Client: Which surface of the target, a MoaD/ThiS family protein from Gammaproteobacteria, does my nanobody cover?

Target: MPKVKITSNLHRFFPILADDNLNLAGQSVSEVIQNIEKLAPGFTNYIMDERGAVRRHVVICIDEEFIVDRKNLSDKITEANTLYVFQALTGG

Starting nanobody: QVQLQESGGGLVQPGGSLRLSCAASGDTSSLLAMGWYRQSPGKQRELVATISKKGSTYHVYSVKGRFTISRENAKNAWYLQMNSLKPEDTGVYYCHAADSGLRESWGQGTQVTVSS

In silico complex, binder last:
């Protein structure tokens, strides 16, 4: 299962996502994101818009590279990968 | 964690150009995403453009084709070339970095003003 690392500003809303050893099943970004949603209901409201695309303020990396498909999240993931989700929101 | 310093902001006329620079110091080896955000008066800070460790770029739709992010690995620096500037591009521009430990760093901000 790929490792998943979620930006710390979401940990206050979803403490279960703060685990340093978070691993979730999935062969695509979409599948991993849906499994994050199952673990932390409401998570996708923070990272996806009403059309199911990644919000413009959210950055998603597979290892050291950005995902390509921000609309359908079809990028492939293997168990050797780490999925990073950054939501760089600052107060306001 | 890294320290970030922006430069290159200023006052320009509509249609003009500016080039913002961000210099990073400290432990830069784990940086994954390096980018630029901006904050207009009365609005939340928003992503403008970002570049990955391996060089892929993402630009938000409102700046695509006008702004270009680039990175110079040897200098631990990244840049925002801003062309065809519009009054709505006015704001404080912040460089930003995120690393593999989920740490985020921000610069102090540089003012960009587009006015005739």
């Amino acid at each position: 299962m790929p490792k998943v690392k979620i930006t710390s500003n979401l940990h206050r809303f979803f403490p279960i996502l703060a685990d340093d050893n978070l691993n979730l099943a999935g062969q695509s970004v979409s599948e991993v994101i849906q499994n994050i949603e199952k673990l932390a209901p409401g998570f996708t409201n923070y990272i996806m818009d009403e059309r199911g695309a990644v919000r413009r303020h959210v950055v998603i990396c597979i290892d050291e590279e950005f995902i390509v498909d921000r609309k359908n999240l079809s990028d492939k993931i293997t168990e050797a990968n780490t999925l990073y989700v950054f939501q760089a929101l600052t107060g306001g | 964690q890294v320290q970030l310093q922006e430069s290159g902001g200023g006052l320009v006329q509509p249609g003009g150009s500016l080039r913002l620079s961000c210099a990073a110091s400290g432990d830069t080896s784990s940086l994954l995403a390096m980018g630029w955000y901006r904050q207009s008066p009365g609005k939340q800070r928003e992503l403008v453009a970002t570049i990955s460790k391996k060089g892929s770029t993402y630009h938000v739709y409102s700046v695509k084709g006008r702004f270009t992010i680039s990175r110079e690995n040897a200098k631990n620096a990244w840049y925002l070339q801003m062309n065809s500037l519009k009054p709505e591009d006015t704001g404080v521009y912040y460089c930003h970095a995120a690393d593999s430990g989920l740490r985020e760093s921000w610069g102090q901000g540089t003012q960009v003003t587009v006015s005739s």

Consultant: It covers a strand face bearing the target's Tyr84 and Phe86, a neighbouring loop with Glu64, Glu65 and Phe66, and the tail around Ala88. Numbering is sequential along each chain, with no antibody scheme. All structures and outcomes here are computed predictions, plausible but unverified by measurement. Each step is compared with the template, the best design so far.

Client: Is p.Ile51Met/p.Tyr58Trp a stronger binder, a weaker one, or no change?

Consultant: A weaker binder, by prediction. The binder's Tyr58 rests against the target's Phe66 and Arg70, whereas tryptophan only grazes Arg70. Binder residue 51 hardly reaches Phe66 in either form, so the lost ring packing is the likelier cause.

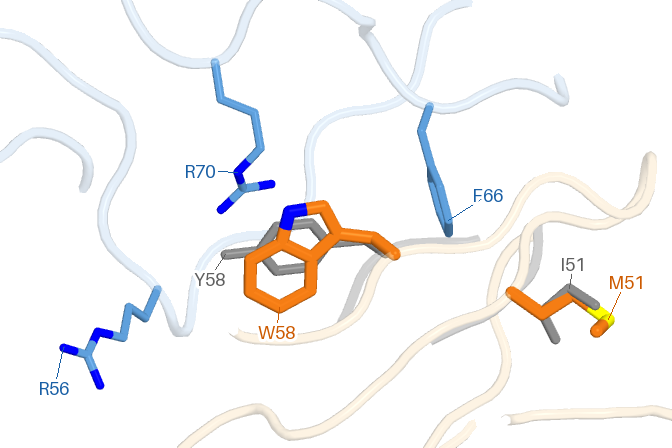
The p.Ile51Met/p.Tyr58Trp edits near target Arg56, Phe66 and Arg70, with old side chains gray, new ones orange and target residues blue. The close-ups each come from a single predicted structure, whose polar contacts are dashed; the text follows the consensus of the predictions, so the two can differ.

Client: My colleague thinks p.Lys53Arg/p.Gly55Ala binds more poorly than the template. Is that true?

Consultant: Yes, far more poorly in the model. Arginine keeps the salt bridge to the target's Glu64, and binder residue 55 makes no lasting contact either way. Elsewhere, the binder's Tyr58 leaves target Phe66 and its Glu104 leaves target Ala88. The local contacts don't explain such a drop.

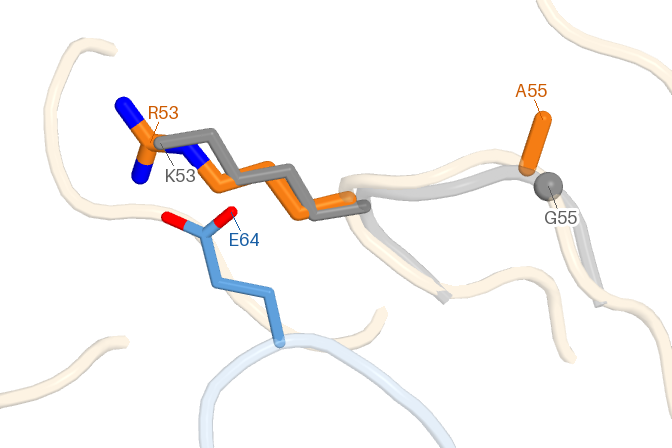
The p.Lys53Arg/p.Gly55Ala edits with target Glu64.

Client: Does p.Ala33Met/p.Ala98Val reduce affinity?

Consultant: No, it greatly raises predicted affinity, and this becomes the template. In CDR1, Ala33 touches only the target's Phe66, while methionine reaches Val59, Cys61 and Phe86 too. Binder residue 98 lies against Phe86 either way. Filling that hydrophobic patch probably drives the gain, though the edits come together.

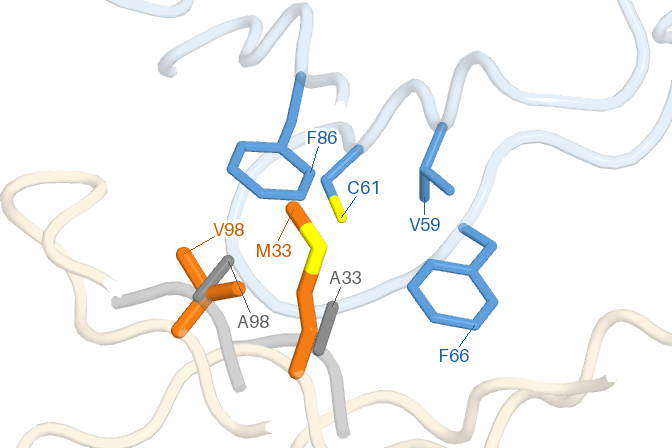
The p.Ala33Met/p.Ala98Val edits with target Val59, Cys61, Phe66 and Phe86.

Client: Where does p.Ser52Ala fall: stronger, weaker or unchanged?

Consultant: Stronger, the model says, so it is carried forward. This CDR2 serine hydrogen-bonds to the backbone of the target's Glu64 and touches Phe66. Alanine gives up that bond but nestles against Glu65 and Phe66, while the binder's Ser56 gains a backbone hydrogen bond with Glu65. A snug fit seems to matter more here than the hydroxyl.

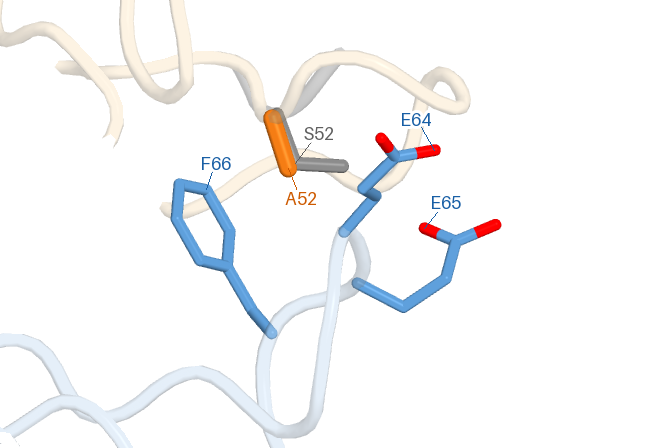
The p.Ser52Ala edit with target Glu64, Glu65 and Phe66.

Client: Is my colleague right that p.Ile51Val/p.Tyr58Trp binds less well?

Consultant: Yes, it is predicted to bind much less well. In this template, the binder's Tyr58 lies against the target's Phe66 and Arg70 and hydrogen-bonds to Arg70 and the Arg56 backbone. Tryptophan merely brushes them, and binder residue 51 stays peripheral. Both tryptophan variants suggest that tyrosine's size and hydroxyl suit this spot, though neither isolates it.

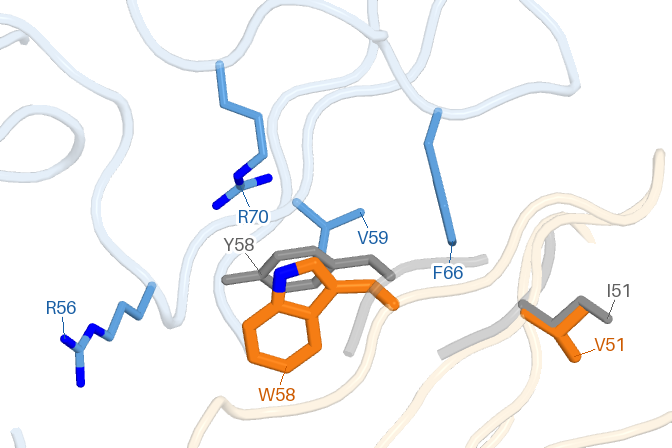
The p.Ile51Val/p.Tyr58Trp edits with target Arg56, Val59, Phe66 and Arg70.

Client: Does p.Ser100Lys lower affinity?

Consultant: No, predicted affinity stays about level, and the template stands. The CDR3 lysine retains the backbone hydrogen bond with the target's Lys5 and adds a salt bridge to Glu64. But the binder's Lys53 loses its own bridge to Glu64, so one pairing apparently replaces another.

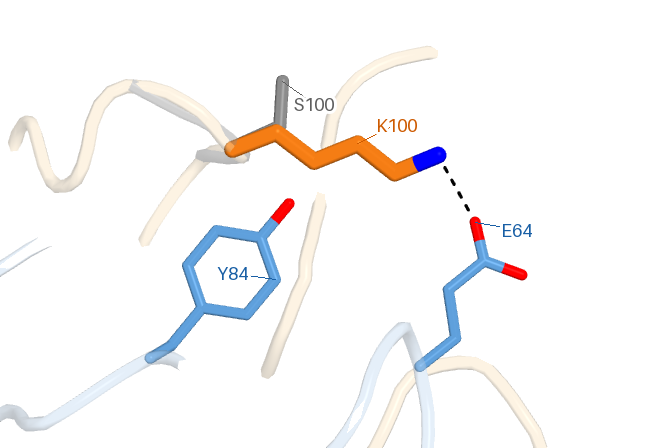
The p.Ser100Lys edit with target Glu64 and Tyr84.

Client: How would you sort p.Leu32His/p.Thr50Tyr: stronger, weaker or no change?

Consultant: Much weaker, as modelled. The binder's Leu32 contacts target Glu64 and Tyr84; histidine keeps Tyr84, meets Cys61 and hydrogen-bonds to the Asp63 backbone. Tyrosine at binder position 50 adds Phe86 to threonine's Val59 and Phe66. Yet the binder's Met33 loses Val59, and its Ala52 and Ser56 lose contacts with Glu65. The new rings may crowd out well-placed neighbours.

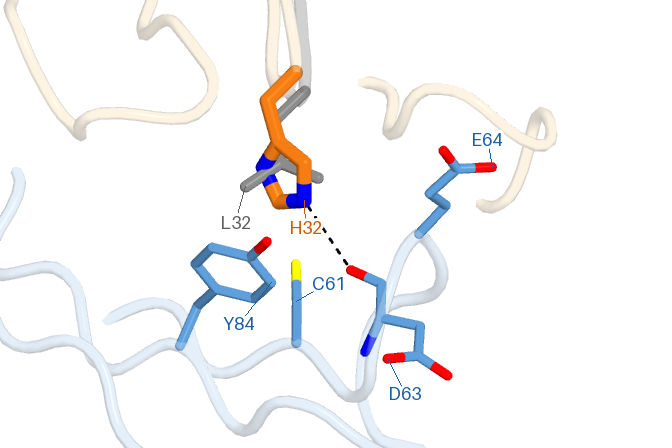
The p.Leu32His edit with target Cys61, Asp63, Glu64 and Tyr84.

Client: My colleague expects poorer binding from p.Leu32Pro. Do you agree?

Consultant: Yes, the prediction is far poorer. Proline only skims the target's Asp63 and Tyr84, and the binder's adjacent Met33 comes away from Val59 and Phe66. Proline's shorter reach and rigid backbone probably unsettle CDR1.

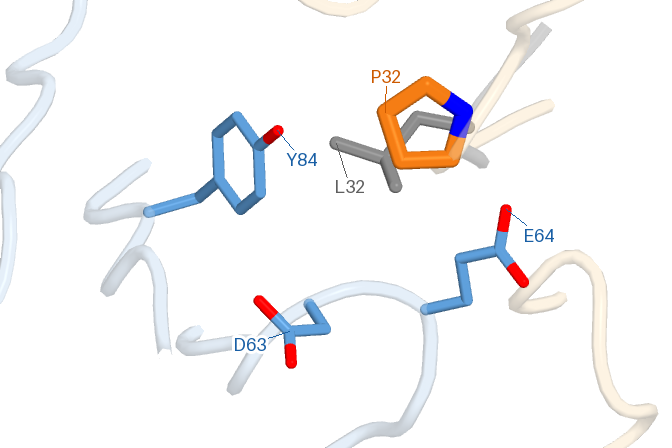
The p.Leu32Pro edit with target Asp63, Glu64 and Tyr84.

Client: Does p.Glu104Thr cost affinity?

Consultant: Yes, a great deal by prediction. In CDR3, Glu104 lies along the target's Phe86, Ala88 and Leu89 and hydrogen-bonds to the Leu89 backbone. With threonine, the model cannot place the binder reliably. Threonine may be too short to hold the tail, but that is an inference from the old contacts.

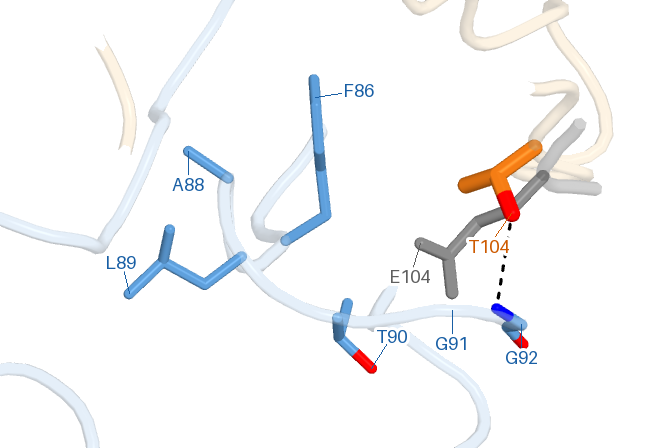
The p.Glu104Thr edit with target Phe86, Ala88, Leu89 and Thr90.

Client: Stronger, weaker or the same for p.Met33Lys?

Consultant: Far weaker in the prediction, with no dependable binding arrangement. The binder's Met33 sits among the target's Val59, Cys61, Phe66 and Phe86. Lysine is similarly long, but would presumably bury a charge among nonpolar groups.

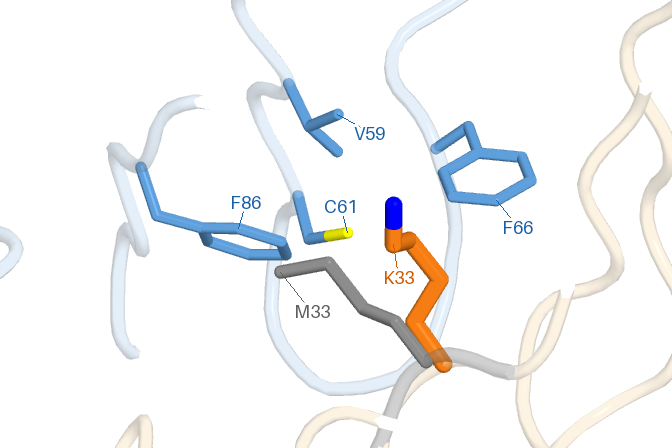
The p.Met33Lys edit with target Val59, Cys61, Phe66 and Phe86.

Client: Is p.Thr57Arg/p.Glu104Val a poorer binder, as my colleague believes?

Consultant: Yes, it is expected to be much poorer, and its placement is uncertain. The binder's Thr57 scarcely meets target Phe66, while valine at 104 cannot offer glutamate's side-chain hydrogen bond to the target's tail. That fits the threonine result, although the arginine may contribute.

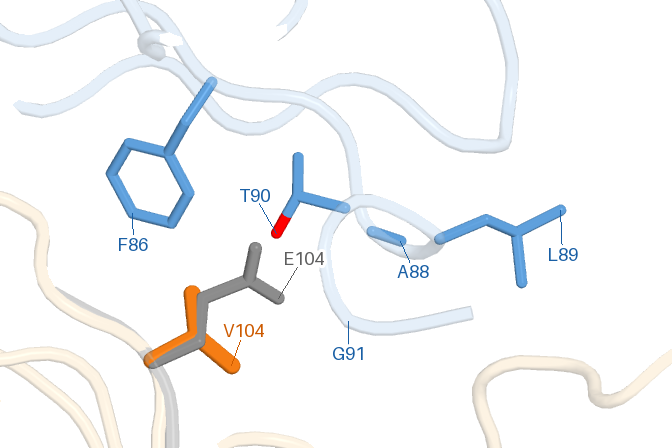
The p.Glu104Val edit with target Phe86, Ala88, Leu89 and Thr90.

Client: Does p.Leu32Thr reduce affinity?

Consultant: Yes, predicted affinity falls sharply, and no convincing complex emerges. Threonine is shorter and more polar than leucine, and probably cannot reproduce its fit against the target's Glu64 and Tyr84.

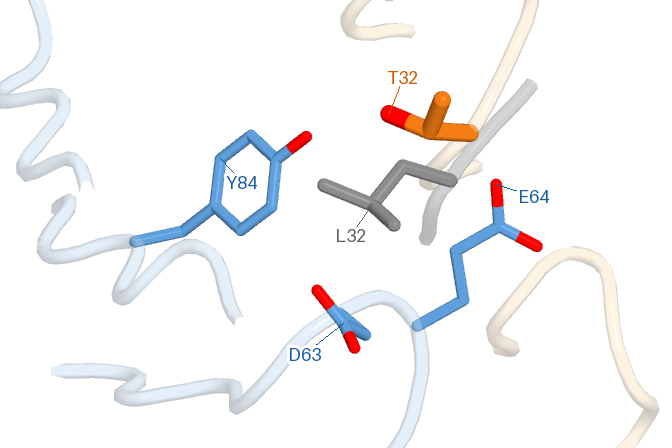
The p.Leu32Thr edit with target Asp63, Glu64 and Tyr84.

Client: Which bin takes p.Lys53Ala/p.Gly55Gln: stronger, weaker or unchanged?

Consultant: Weaker, by the model. Alanine still touches the target's Glu64 but cannot form the salt bridge, and glutamine loses glycine's faint contact with Glu65. The missing charge may matter, but the earlier arginine variant keeps the bridge and also suffers. Both replace the binder's Gly55, so this turn may need glycine's backbone freedom.

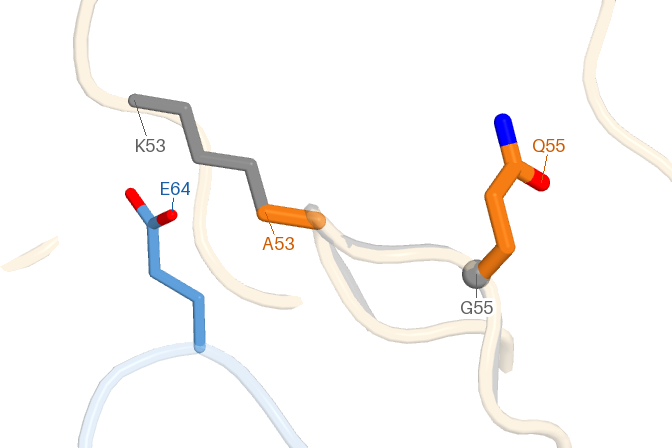
The p.Lys53Ala/p.Gly55Gln edits with target Glu64.

Client: My colleague says p.Lys54Arg binds more poorly. What is your opinion?

Consultant: No, modelled binding is comparable, so the template stays. Both residues lie against the target's Glu64 and Glu65 and make the same backbone-to-backbone hydrogen bond with Glu64, a bond that needs no particular side chain.

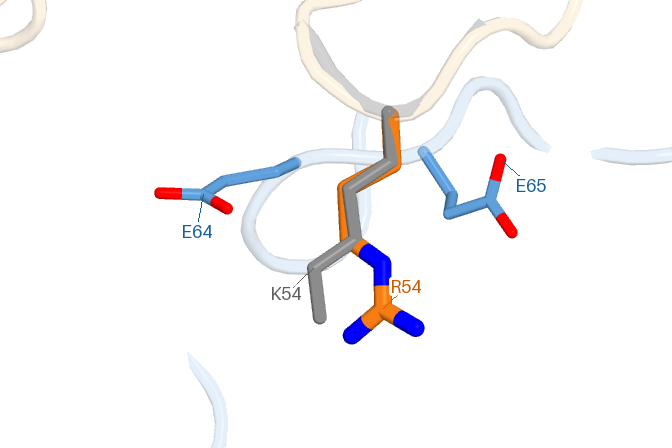
The p.Lys54Arg edit with target Glu64 and Glu65.

Client: Does p.Ser100Glu/p.Glu104Ala weaken affinity?

Consultant: Yes, severely in the prediction, and the binder has no trustworthy position. Alanine at 104 cannot reach the target's tail as glutamate does. At binder position 100, where serine's backbone bonds to target Lys5, a new acid might repel target Glu64. The two effects cannot be separated.

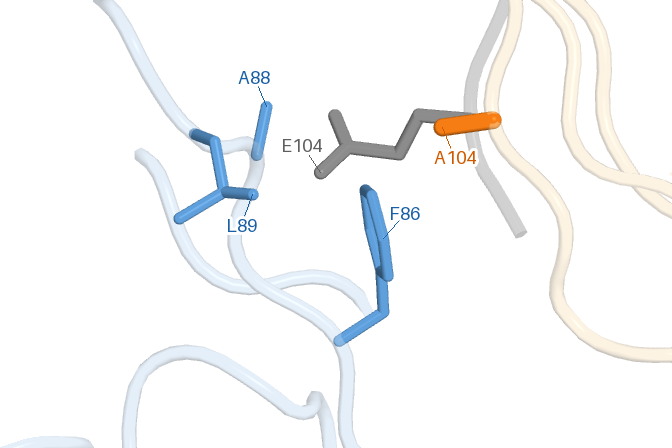
The p.Glu104Ala edit, with the variant laid onto the earlier design's pose, beside target Phe86, Ala88 and Leu89.

Client: Is p.Met33Ile stronger, weaker or no different?

Consultant: Much weaker, as computed. Isoleucine keeps the target's Phe66 and Phe86 but misses Val59 and Cys61, and the binder's Ser56 loses hydrogen bonds to the Glu65–Phe66 stretch. Being hydrophobic seems insufficient: the patch appears to suit a long, flexible, unbranched chain.

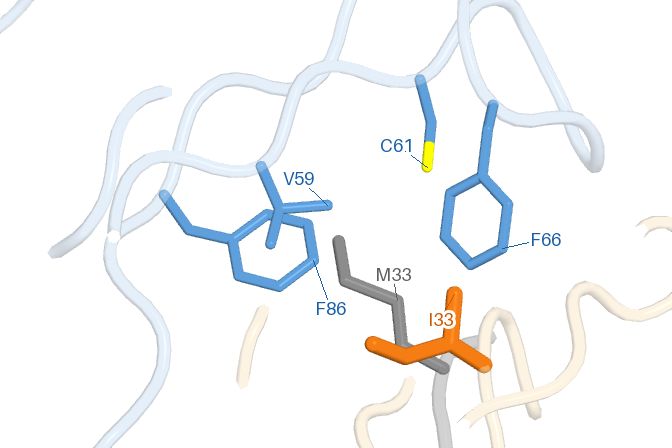
The p.Met33Ile edit with target Val59, Cys61, Phe66 and Phe86.

Client: Is my colleague correct that p.Lys54Gly/p.Val98Ala binds more poorly?

Consultant: No, it is predicted to bind more strongly, and becomes the template. Glycine sheds lysine's packing on the target's Glu64 and Glu65 but preserves the backbone hydrogen bond. The restored Ala98 still touches target Phe86, and the binder's framework Tyr37 and Arg45 gain target Thr90. Glycine may ease the CDR2 turn, but neither edit is isolated.

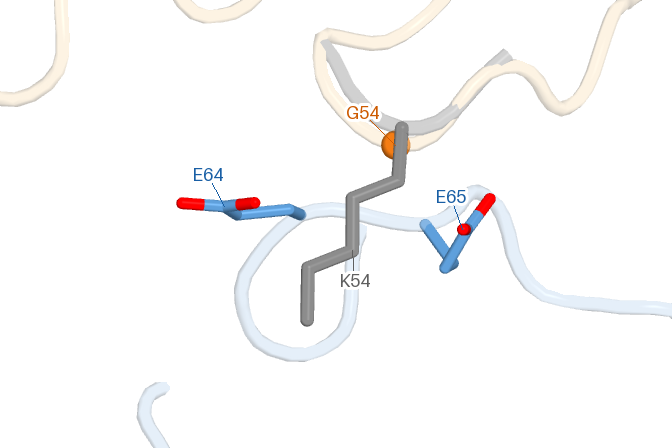
The p.Lys54Gly/p.Val98Ala edits with target Glu64 and Glu65.

Client: Which design is best overall?

Consultant: That one, which amounts to p.Ala33Met/p.Ser52Ala/p.Lys54Gly relative to the start. It is predicted to bind far more strongly than the starting nanobody, with a confidently modelled interface.

Final nanobody: QVQLQESGGGLVQPGGSLRLSCAASGDTSSLLMMGWYRQSPGKQRELVATIAKGGSTYHVYSVKGRFTISRENAKNAWYLQMNSLKPEDTGVYYCHAADSGLRESWGQGTQVTVSS

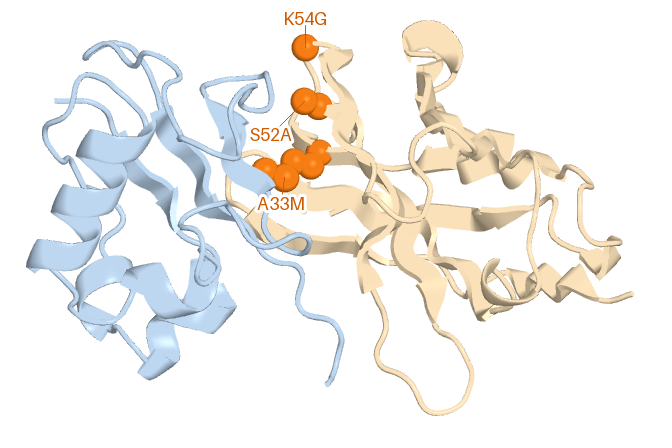
The whole final complex, with the target pale blue, the binder pale orange and side chains that differ from the start as orange spheres.

Client: So what does this target want from a binder?

Consultant: The predictions favor hydrophobic cover for its strand face: methionine at binder position 33 against target Val59, Phe66 and Phe86, and leucine at 32 against Tyr84. The binder's Leu102, never varied, also covers Tyr84 and Phe86.

Along the target's Glu64–Phe66 loop, they favor a compact CDR2, with alanine at 52, lysine at 53 for the salt bridge, a backbone hydrogen bond from 54, where glycine serves, and probably glycine at 55. At the edges, they favor the binder's Tyr58 against target Arg56 and Arg70, and its Glu104 holding the backbone of target Leu89.

They argue against charge or branching at binder position 33, proline or threonine at 32, short side chains at 104 and, less certainly, tryptophan at 58 or paired rings at 32 and 50. New contacts appear to help only when the existing core survives them.